Mutating a nanobody against an Anaerostipes haloacid dehalogenase

The target is a haloacid dehalogenase from Anaerostipes, with this sequence: MKKLLIFDMDGLMFESGKMAFRGYLESARKYDYQMTHDVYYYLTGRTCEEIYDEMKNLYGSENDTRTWREEMLRSKQEILEKEQKIGKKPGLLELLQYCRENEIQTAMASSNDLMMIRQYLQMEQMEGMIPFIVSGEEVRRGKPDPEIFQKACRKAGAEPEEVLVLEDSMVGILAANRAGYQSVWIEDDITELPEYDGKIKLKKSLDRKNMKWGRPDFVCKSLKEVVNLLKEL

The starting nanobody, numbered sequentially along its chain, is: EVQLVESGGGLVQAGGSLGLSCSASGLIFSDSIMGWYRQAPGKQREFVARIFPDGWKNYADTVKGRFTISRDNAKNTVYLQMNSLKPEDTAVYYCSSIDRDNNDYWGQGTLVTVSS

Folding the sequences together gives this model.
């Protein structure tokens, strides 16, 4: 039935969402910004340019949120260099094994550049485990544009009805919807990490439940549950 | 404590063959993904070959058809048979593993030198 799984990378294959949130926390403490889980979920998966704009909207144009975002990125890079490890999401290797055993092809579609994608795969000893990779460099428009998923489908030679997209982000599910591919939303739960109540507050109440999400065809708690879903499809 | 100990490195002429082995201890070998990486002087460590608990294997393009990875679960040992060696295969070869809990382990490496 399904013959191709397309994986997002950040927050779906790897604990890189937690790493990003840690970067936000460290930099928020430095510049005294309120940083909540909902801010992270609102921002993740967007283009770099859109994140700069949205942070300005969230905290007010009178605050230098660009400096905060750049310190966040520096902090994240420092964490990566110090730890030399990201962490695989639970069930990732098991799902890849299931796909191999059942002749289901796998592809990655990531907004990151190819160098970063390869670095993450190297750190997690996953080189060559996913035969098809589409990086942000290979598309004219990033998520929520469907191009990245459509390109992955073409590389694998699959039909649209045979595709299942695995995503954690709002814009990623929107991209899958626009591609016409069935999708599984898997929450990247970073809520074990603490929030920071800085003096520079959000301008608006932000509630993940009220955000405009795409419409996933399935919801799973982990990649382990995707194995069970595939057995039913 | 997990230990990965490589052996079998040495000097070999181009076109020749060499077999490497890696003994593993302190892990559940039959559940572990085992692999080989290599690092030439002045270059980044690169993937060579990997073998999964279910027997599936994958290889870097540069070695496919020349190198063969295998495992012996009874001996907790992974092997790399290297045939048709070229000078560009000269590197320190590292054994690697990913255990069932997704922890990474590395050996200390064994030097392979291929003379022209």
């Amino acid at each position: 039935m399904k013959k191709l799984l397309i994986f997002d990378m950040d927050g779906l294959m790897f604990e890189s969402g937690k790493m990003a949130f840690r970067g936000y926390l460290e930099s928020a403490r430095k510049y005294d910004y309120q940083m909540t889980h909902d801010v992270y979920y609102y921002l993740t998966g967007r283009t770099c340019e859109e994140i700069y704009d949205e942070m300005k909207n969230l905290y007010g144009s009178e605050n230098d949120t660009r400096t905060w975002r750049e310190e966040m990125l520096r902090s994240k890079q420092e964490i990566l260099e110090k730890e030399q490890k990201i962490g695989k999401k639970p069930g990732l290797l098991e799902l890849l094994q299931y796909c191999r055993e059942n002749e289901i092809q796998t592809a990655m579609a990531s907004s990151n550049d190819l160098m970063m994608i390869r670095q993450y795969l190297q750190m997690e000893q996953m080189e060559g485990m996913i035969p098809f990779i589409v990086s942000g460099e290979e598309v004219r428009r990033g998520k929520p544009d469907p191009e990245i998923f459509q390109k992955a489908c073409r590389k694998a030679g699959a039909e649209p009805e045979e595709v299942l997209v695995l995503e954690d982000s709002m814009v990623g599910i929107l991209a899958a919807n626009r591609a016409g591919y069935q999708s599984v939303w898997i929450e990247d739960d970073i809520t074990e990490l603490p929030e920071y109540d800085g003096k520079i507050k959000l301008k608006k109440s932000l509630d993940r439940k009220n955000m405009k999400w795409g419409r996933p065809d399935f919801v799973c708690k982990s990649l382990k549950e995707v194995v069970n879903l595939l057995k039913e499809l | 404590e997990v230990q990965l100990v490589e052996s079998g490195g040495g000097l070999v002429q181009a076109g020749g063959s060499l077999g490497l082995s890696c003994s593993a201890s302190g892990l559940i070998f039959s559940d572990s993904i085992m692999g080989w990486y290599r690092q030439a002087p002045g270059k980044q460590r690169e993937f060579v070959a990997r073998i999964f608990p279910d027997g599936w294997k994958n290889y870097a393009d540069t070695v496919k058809g020349r190198f063969t990875i295998s495992r012996d679960n009874a001996k907790n040992t992974v092997y790399l048979q290297m045939n048709s060696l070229k000078p560009e295969d000269t590197a320190v070869y590292y054994c690697s593993s990913i255990d069932r809990d997704n922890n990474d382990y590395w050996g200390q490496g064994t030097l392979v030198t291929v003379s022209s």

All structures and binding outcomes here are computer predictions, and none has been measured.

What happens when the binder's CDR3 is changed from aspartate 104 to glutamate? The mutation is predicted to weaken binding and is dropped. Asp104 forms a salt bridge with the target's Lys85 and a hydrogen bond to its Gln125, close to its negatively charged Glu124. Glutamate keeps the charge but reaches farther, which may suit this spot poorly. The variant has no reliable pose, so its contacts are unknown.

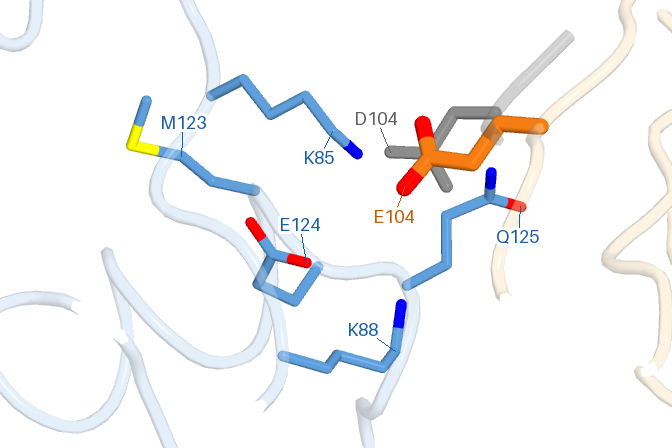
Aspartate 104 to glutamate near the target's Lys85, Glu124 and Gln125, with the old side chain gray, the new one orange and target residues blue. The close-ups each come from a single predicted structure, whose polar contacts are dashed; the text goes by what most predictions agree on, which may be fewer bonds.

How does the binder fare with aspartate 31 to arginine and serine 32 to asparagine, both in CDR1? Predicted binding is improved, and the pair is carried forward. Neither position holds a steady contact with the target before or after, and the binder's Ser97 loses a backbone hydrogen bond to the target's Gln125. The contacts do not explain the gain, and neither mutation can be credited alone.

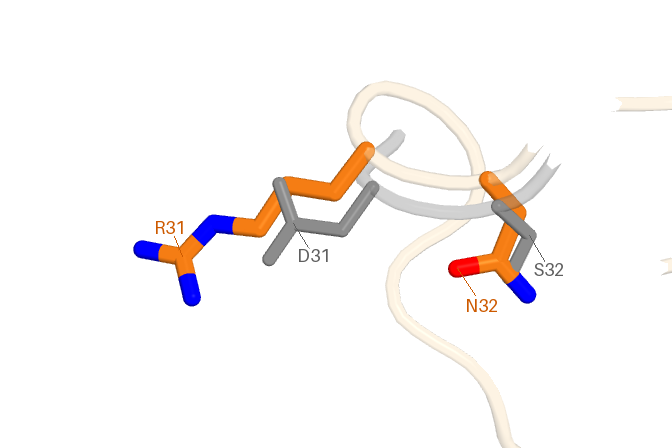
Aspartate 31 to arginine and serine 32 to asparagine, with no target residue near enough to draw.

What does asparagine 102 to aspartate do in CDR3? It is predicted to strengthen binding and joins the best design so far. Asn102 simply rests against the target's Lys88. Asp102 keeps that contact, hydrogen bonds to the backbone of Lys88, and forms salt bridges with the target's Lys85 and Lys88. In this setting, attraction to the lysines seems to outweigh repulsion from the target's nearby Glu124.

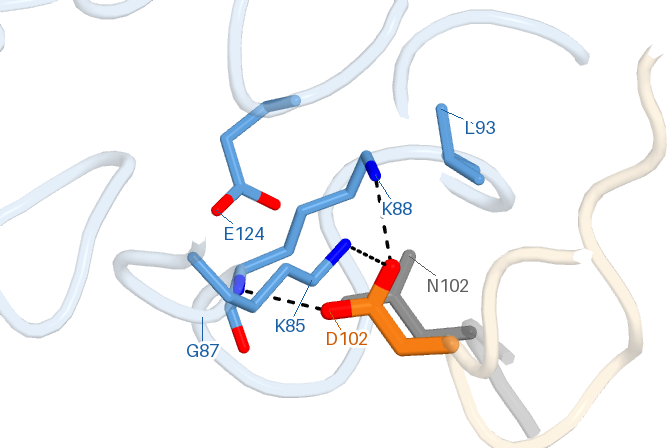
Asparagine 102 to aspartate, with the target's Lys85, Lys88, Leu93 and Glu124.

What comes of tryptophan 56 to serine in CDR2? The variant ranks lower, so tryptophan stays. Its broad ring lies against the target's Arg100, which the small serine only grazes. The binder's Asp54 also loses its salt bridge to that arginine, and its Asp104 stops packing against the target's Lys85. The ring may both cover Arg100 and hold it in position for the salt bridge.

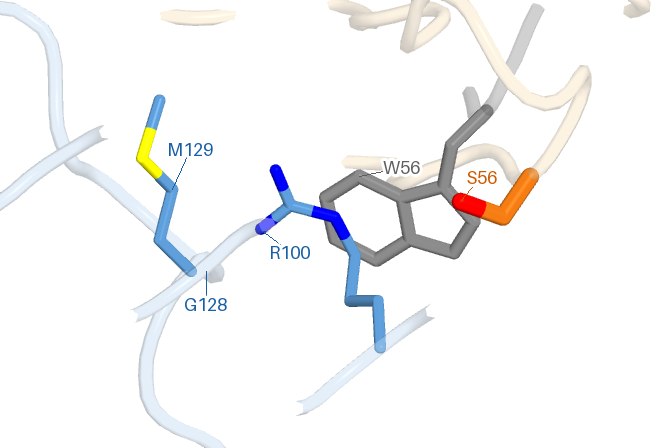
Tryptophan 56 to serine, with the target's Arg100, Gly128 and Met129.

And serine 97 to tyrosine, in CDR3? This round is inferior by the score, and serine is kept. Both residues make only glancing contact with the target's Gln125, so the large ring adds nothing at the interface. The contacts do not show why it does worse.

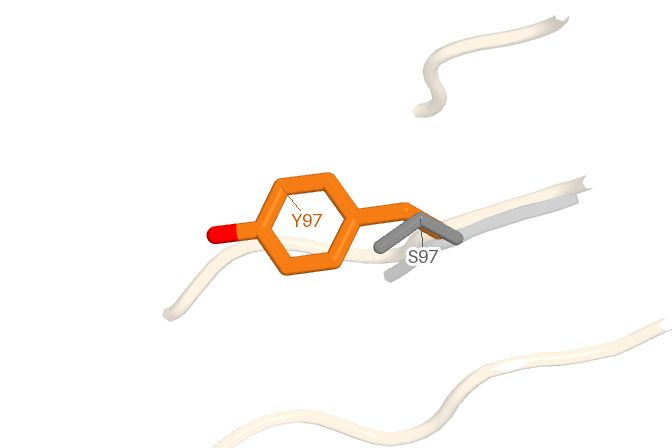
Serine 97 to tyrosine, with no target residue close enough to appear.

What is the effect of asparagine 58 to tyrosine in CDR2? Predicted binding is reduced, and the mutation is set aside. Asn58 hydrogen bonds to the backbone of the target's Glu127, in a loop. Tyrosine gives up that bond and leans on the target's Glu127 and Gly128 instead. The binder also loses the packing of its Arg50 against the target's Met126, and the salt bridge from its Asp54 to the target's Arg100. A compact amide appears to fit beside this loop better than a bulky ring.

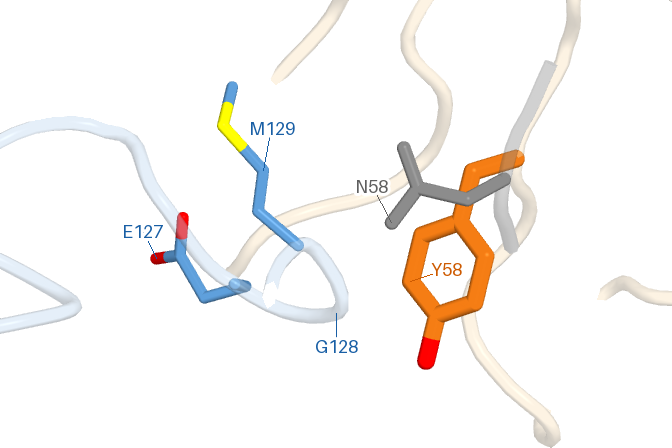
Asparagine 58 to tyrosine beside the target's Glu127, Gly128 and Met129.

What about asparagine 58 to serine together with serine 96 to glycine, in CDR3? The pair is predicted to be very harmful and is not kept. Ser58 hardly reaches the target's Glu127, whose backbone Asn58 bonds to, and Gly96 has no hydroxyl to replace the bond from Ser96 to the target's Gln125. The binder's framework residue Tyr37 leaves Glu127 and bonds to Gln125 instead. Thinning the polar contacts along this loop is a plausible cause, though the share of each mutation is unknown.

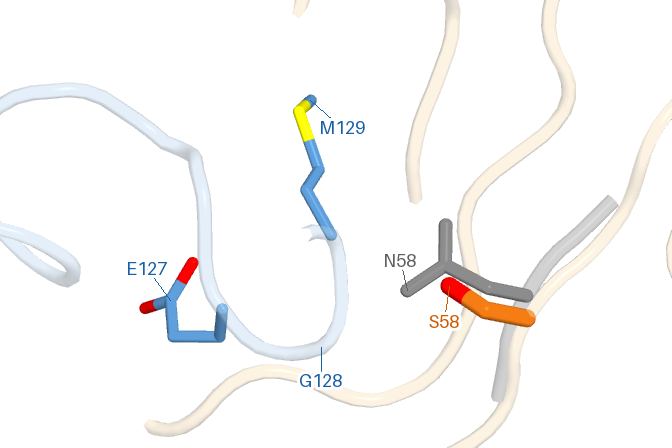
Asparagine 58 to serine, with the target's Glu127, Gly128 and Met129.

How do aspartate 54 to asparagine and asparagine 58 to isoleucine work together in CDR2? This variant ranks far lower and is discarded. Asp54 forms a salt bridge with the target's Arg100, close to its Glu101, while Asn58 bonds to the backbone of the target's Glu127. Asparagine lacks the charge needed for the former, and isoleucine lacks the polar side chain needed for the latter. Either loss could matter, but the pose is too uncertain to show new contacts.

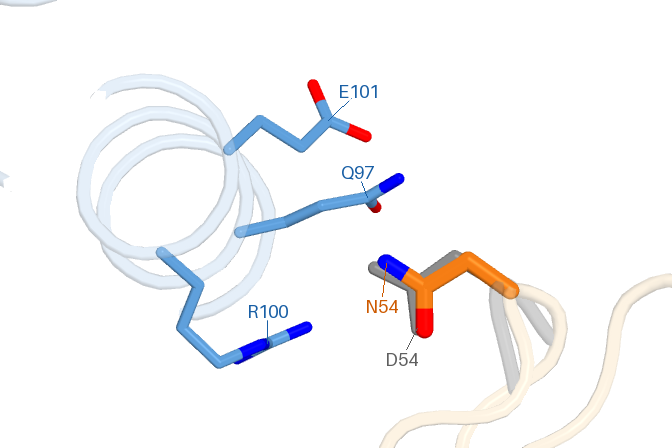
Aspartate 54 to asparagine, laid onto the earlier design's pose, with the target's Gln97, Arg100 and Glu101.

What follows from serine 96 to asparagine combined with serine 97 to proline? Predicted binding is sharply reduced, so both serines remain. Ser96 hydrogen bonds to the target's Gln125, and Ser97 just brushes it. A larger side chain at 96 might crowd the glutamine, and proline might distort the base of CDR3. Both ideas are tentative, because the mutations come together and no dependable pose emerges.

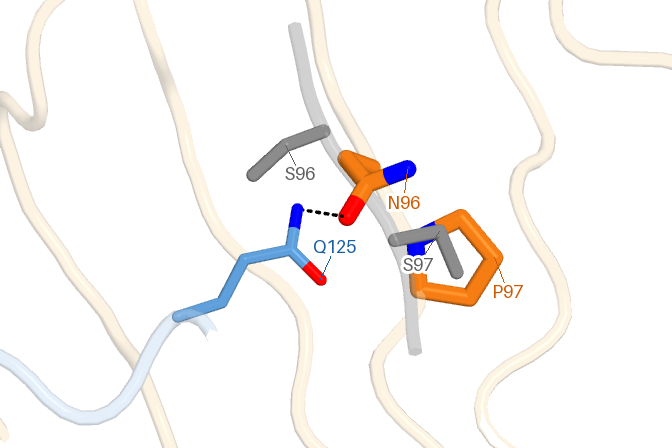
Serine 96 to asparagine and serine 97 to proline, with the target's Gln125.

Where does serine 97 to threonine lead? Predicted binding is essentially unchanged, and the best design so far keeps its serine. Where Ser97 only skims the target's Gln125, Thr97 makes a backbone hydrogen bond to it. That bond seems to count for little, since the design also improves in the round that loses it.

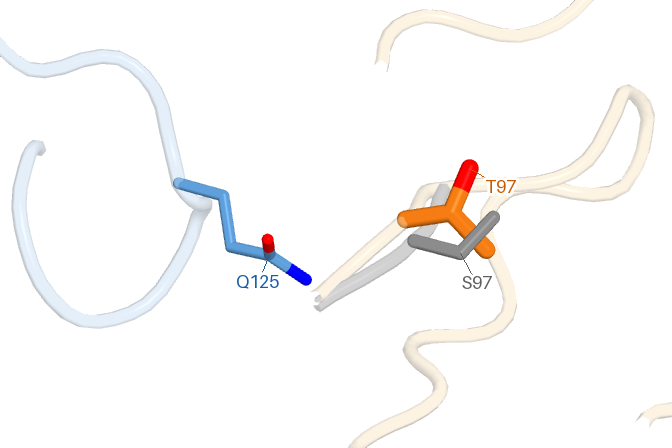
Serine 97 to threonine beside the target's Gln125.

What happens with arginine 50 to phenylalanine in CDR2 and isoleucine 98 to leucine in CDR3? Together they are predicted to be helpful, and both are carried forward. Arg50 forms a salt bridge with the target's Glu127, bonds to the backbone of its Gln125 and Glu127, and lies against its Met126 and Met129. Phe50 trades this largely polar network for packing against the target's Gly128 and Met129. Leu98 keeps the contact that isoleucine makes with the target's Gln125 and also reaches its Leu93.

The surrounding contacts shift too. The binder's Arg31 gains a backbone hydrogen bond to the target's Gln97, its Phe52 meets that same glutamine, and its Ile33 settles against the target's Met129. In the framework, Tyr37 lets go of the target's Glu127, and Arg45 loses a backbone bond to the target's Gln122. Better nonpolar cover of Leu93 and Met129 may outweigh the lost polar bonds, but neither mutation is tested alone.

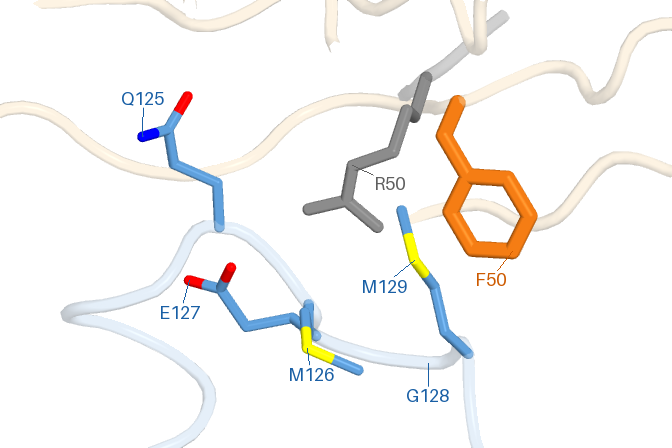
Arginine 50 to phenylalanine, with the target's loop from Gln125 to Met129.

What does aspartate 102 to asparagine, a return to the starting residue, do now? It is superior by the score and becomes part of the best design so far. By this stage Asp102 no longer has its salt bridges and merely sits against the target's Lys88. Asn102 keeps that contact, adds packing with the target's Leu93, and hydrogen bonds to the backbone of its Lys89 and Leu93. Aspartate's earlier advantage probably depends on pairing with the lysines. Without that pairing, a neutral amide that can both donate and accept hydrogen bonds seems the better fit.

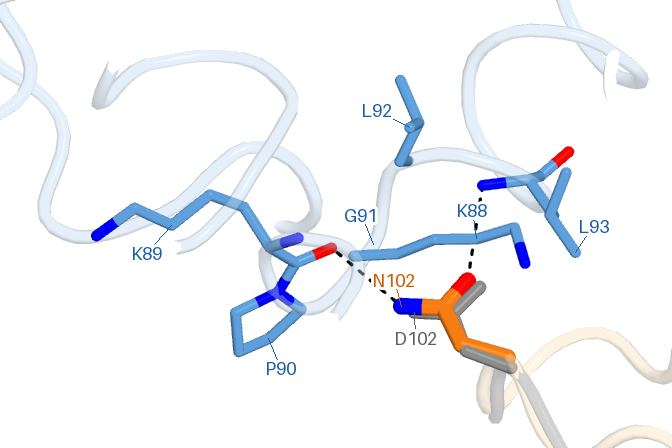
Aspartate 102 to asparagine, with the target's residues from Lys88 to Leu93.

How does aspartate 54 to serine fare? It is predicted to weaken binding greatly, and aspartate is retained. Asp54 pairs with Arg100 on a target helix, and the short, neutral serine cannot form that salt bridge. The variant cannot be placed on the target with confidence. Lost charge pairing is a likely contributor, although other variants lose the same bridge at a smaller cost.

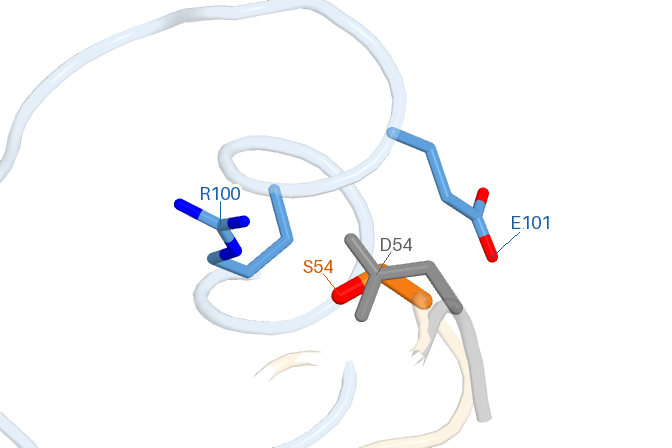
Aspartate 54 to serine, overlaid on the earlier design's pose, with the target's Arg100 and Glu101.

What is the result of asparagine 102 to isoleucine? The mutation is predicted to be harmful and is left out. Isoleucine packs against the target's Lys88 and Pro90, but gives up asparagine's contact with its Leu93 and the hydrogen bonds to the backbone of its Lys89 and Leu93. The binder's Ile33 also parts from the target's Gln97. This stretch of target backbone seems to favor a hydrogen-bonding partner over nonpolar bulk.

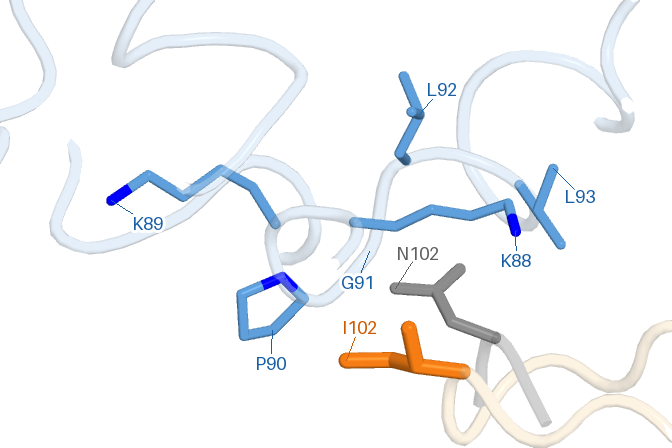
Asparagine 102 to isoleucine, with the target's Lys88, Lys89, Pro90 and Leu93.

What does aspartate 54 to tryptophan bring? The variant is far inferior by the score, so Asp54 stays. Tryptophan removes the charge that pairs with the target's Arg100, and no trustworthy pose shows whether its ring finds anything in return. With small and large neutral replacements both faring badly, the negative charge probably matters more than size.

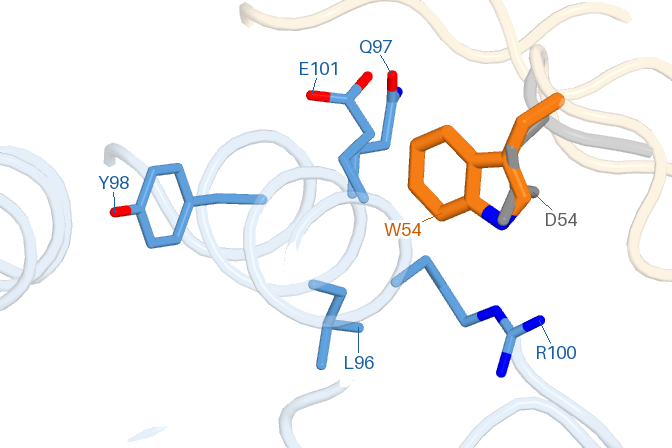
Aspartate 54 to tryptophan, set on the earlier design's pose, with the target's Gln97, Arg100 and Glu101.

The best design overall ranks far higher than the start and has a confidently predicted interface. It carries aspartate 31 to arginine, serine 32 to asparagine, arginine 50 to phenylalanine and isoleucine 98 to leucine, with asparagine restored at 102. Its sequence is: EVQLVESGGGLVQAGGSLGLSCSASGLIFSRNIMGWYRQAPGKQREFVAFIFPDGWKNYADTVKGRFTISRDNAKNTVYLQMNSLKPEDTAVYYCSSLDRDNNDYWGQGTLVTVSS

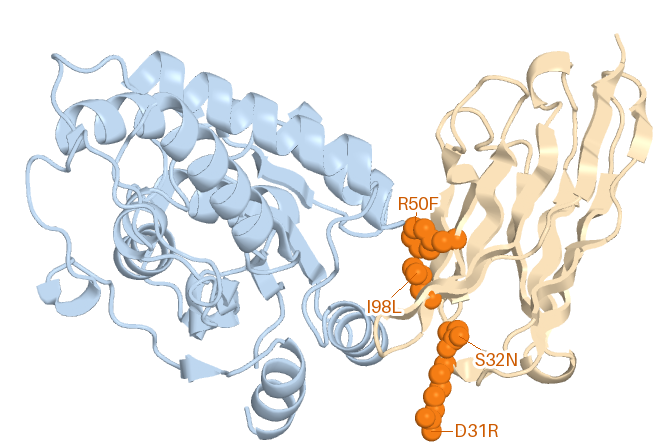
The whole final complex, with the target pale blue, the binder pale orange and the side chains that differ from the start as orange spheres.

What does this target want from a binder? The predictions most clearly favor a negative charge at binder position 54 and a broad aromatic ring at 56, both meeting the target's Arg100. They also favor a nonpolar surface, made here by the binder's Ile33, Phe50, Phe52 and Leu98, over the target's Leu93, Leu96 and Met129, though no round isolates any of those side chains.

Around that surface, the predictions favor compact polar residues. The binder's Asn58 bonds to the target's backbone, at Gly128 in the final design, and its Asn102 bonds to the backbone of the target's Lys89 and Leu93. Aspartate at 102 is favored only where it pairs with the target's lysines. The binder's Asp104 bonds to the target's Gln125, which the framework residues Tyr37 and Trp106 also pack against, and binder position 97 accepts serine or threonine.

The predictions argue against neutral residues at binder position 54, serine at 56, tyrosine at 58 or 97, isoleucine at 102 and glutamate at 104. Ser96 is best left alone, although its replacements fare badly only in the company of other mutations and are never tested singly.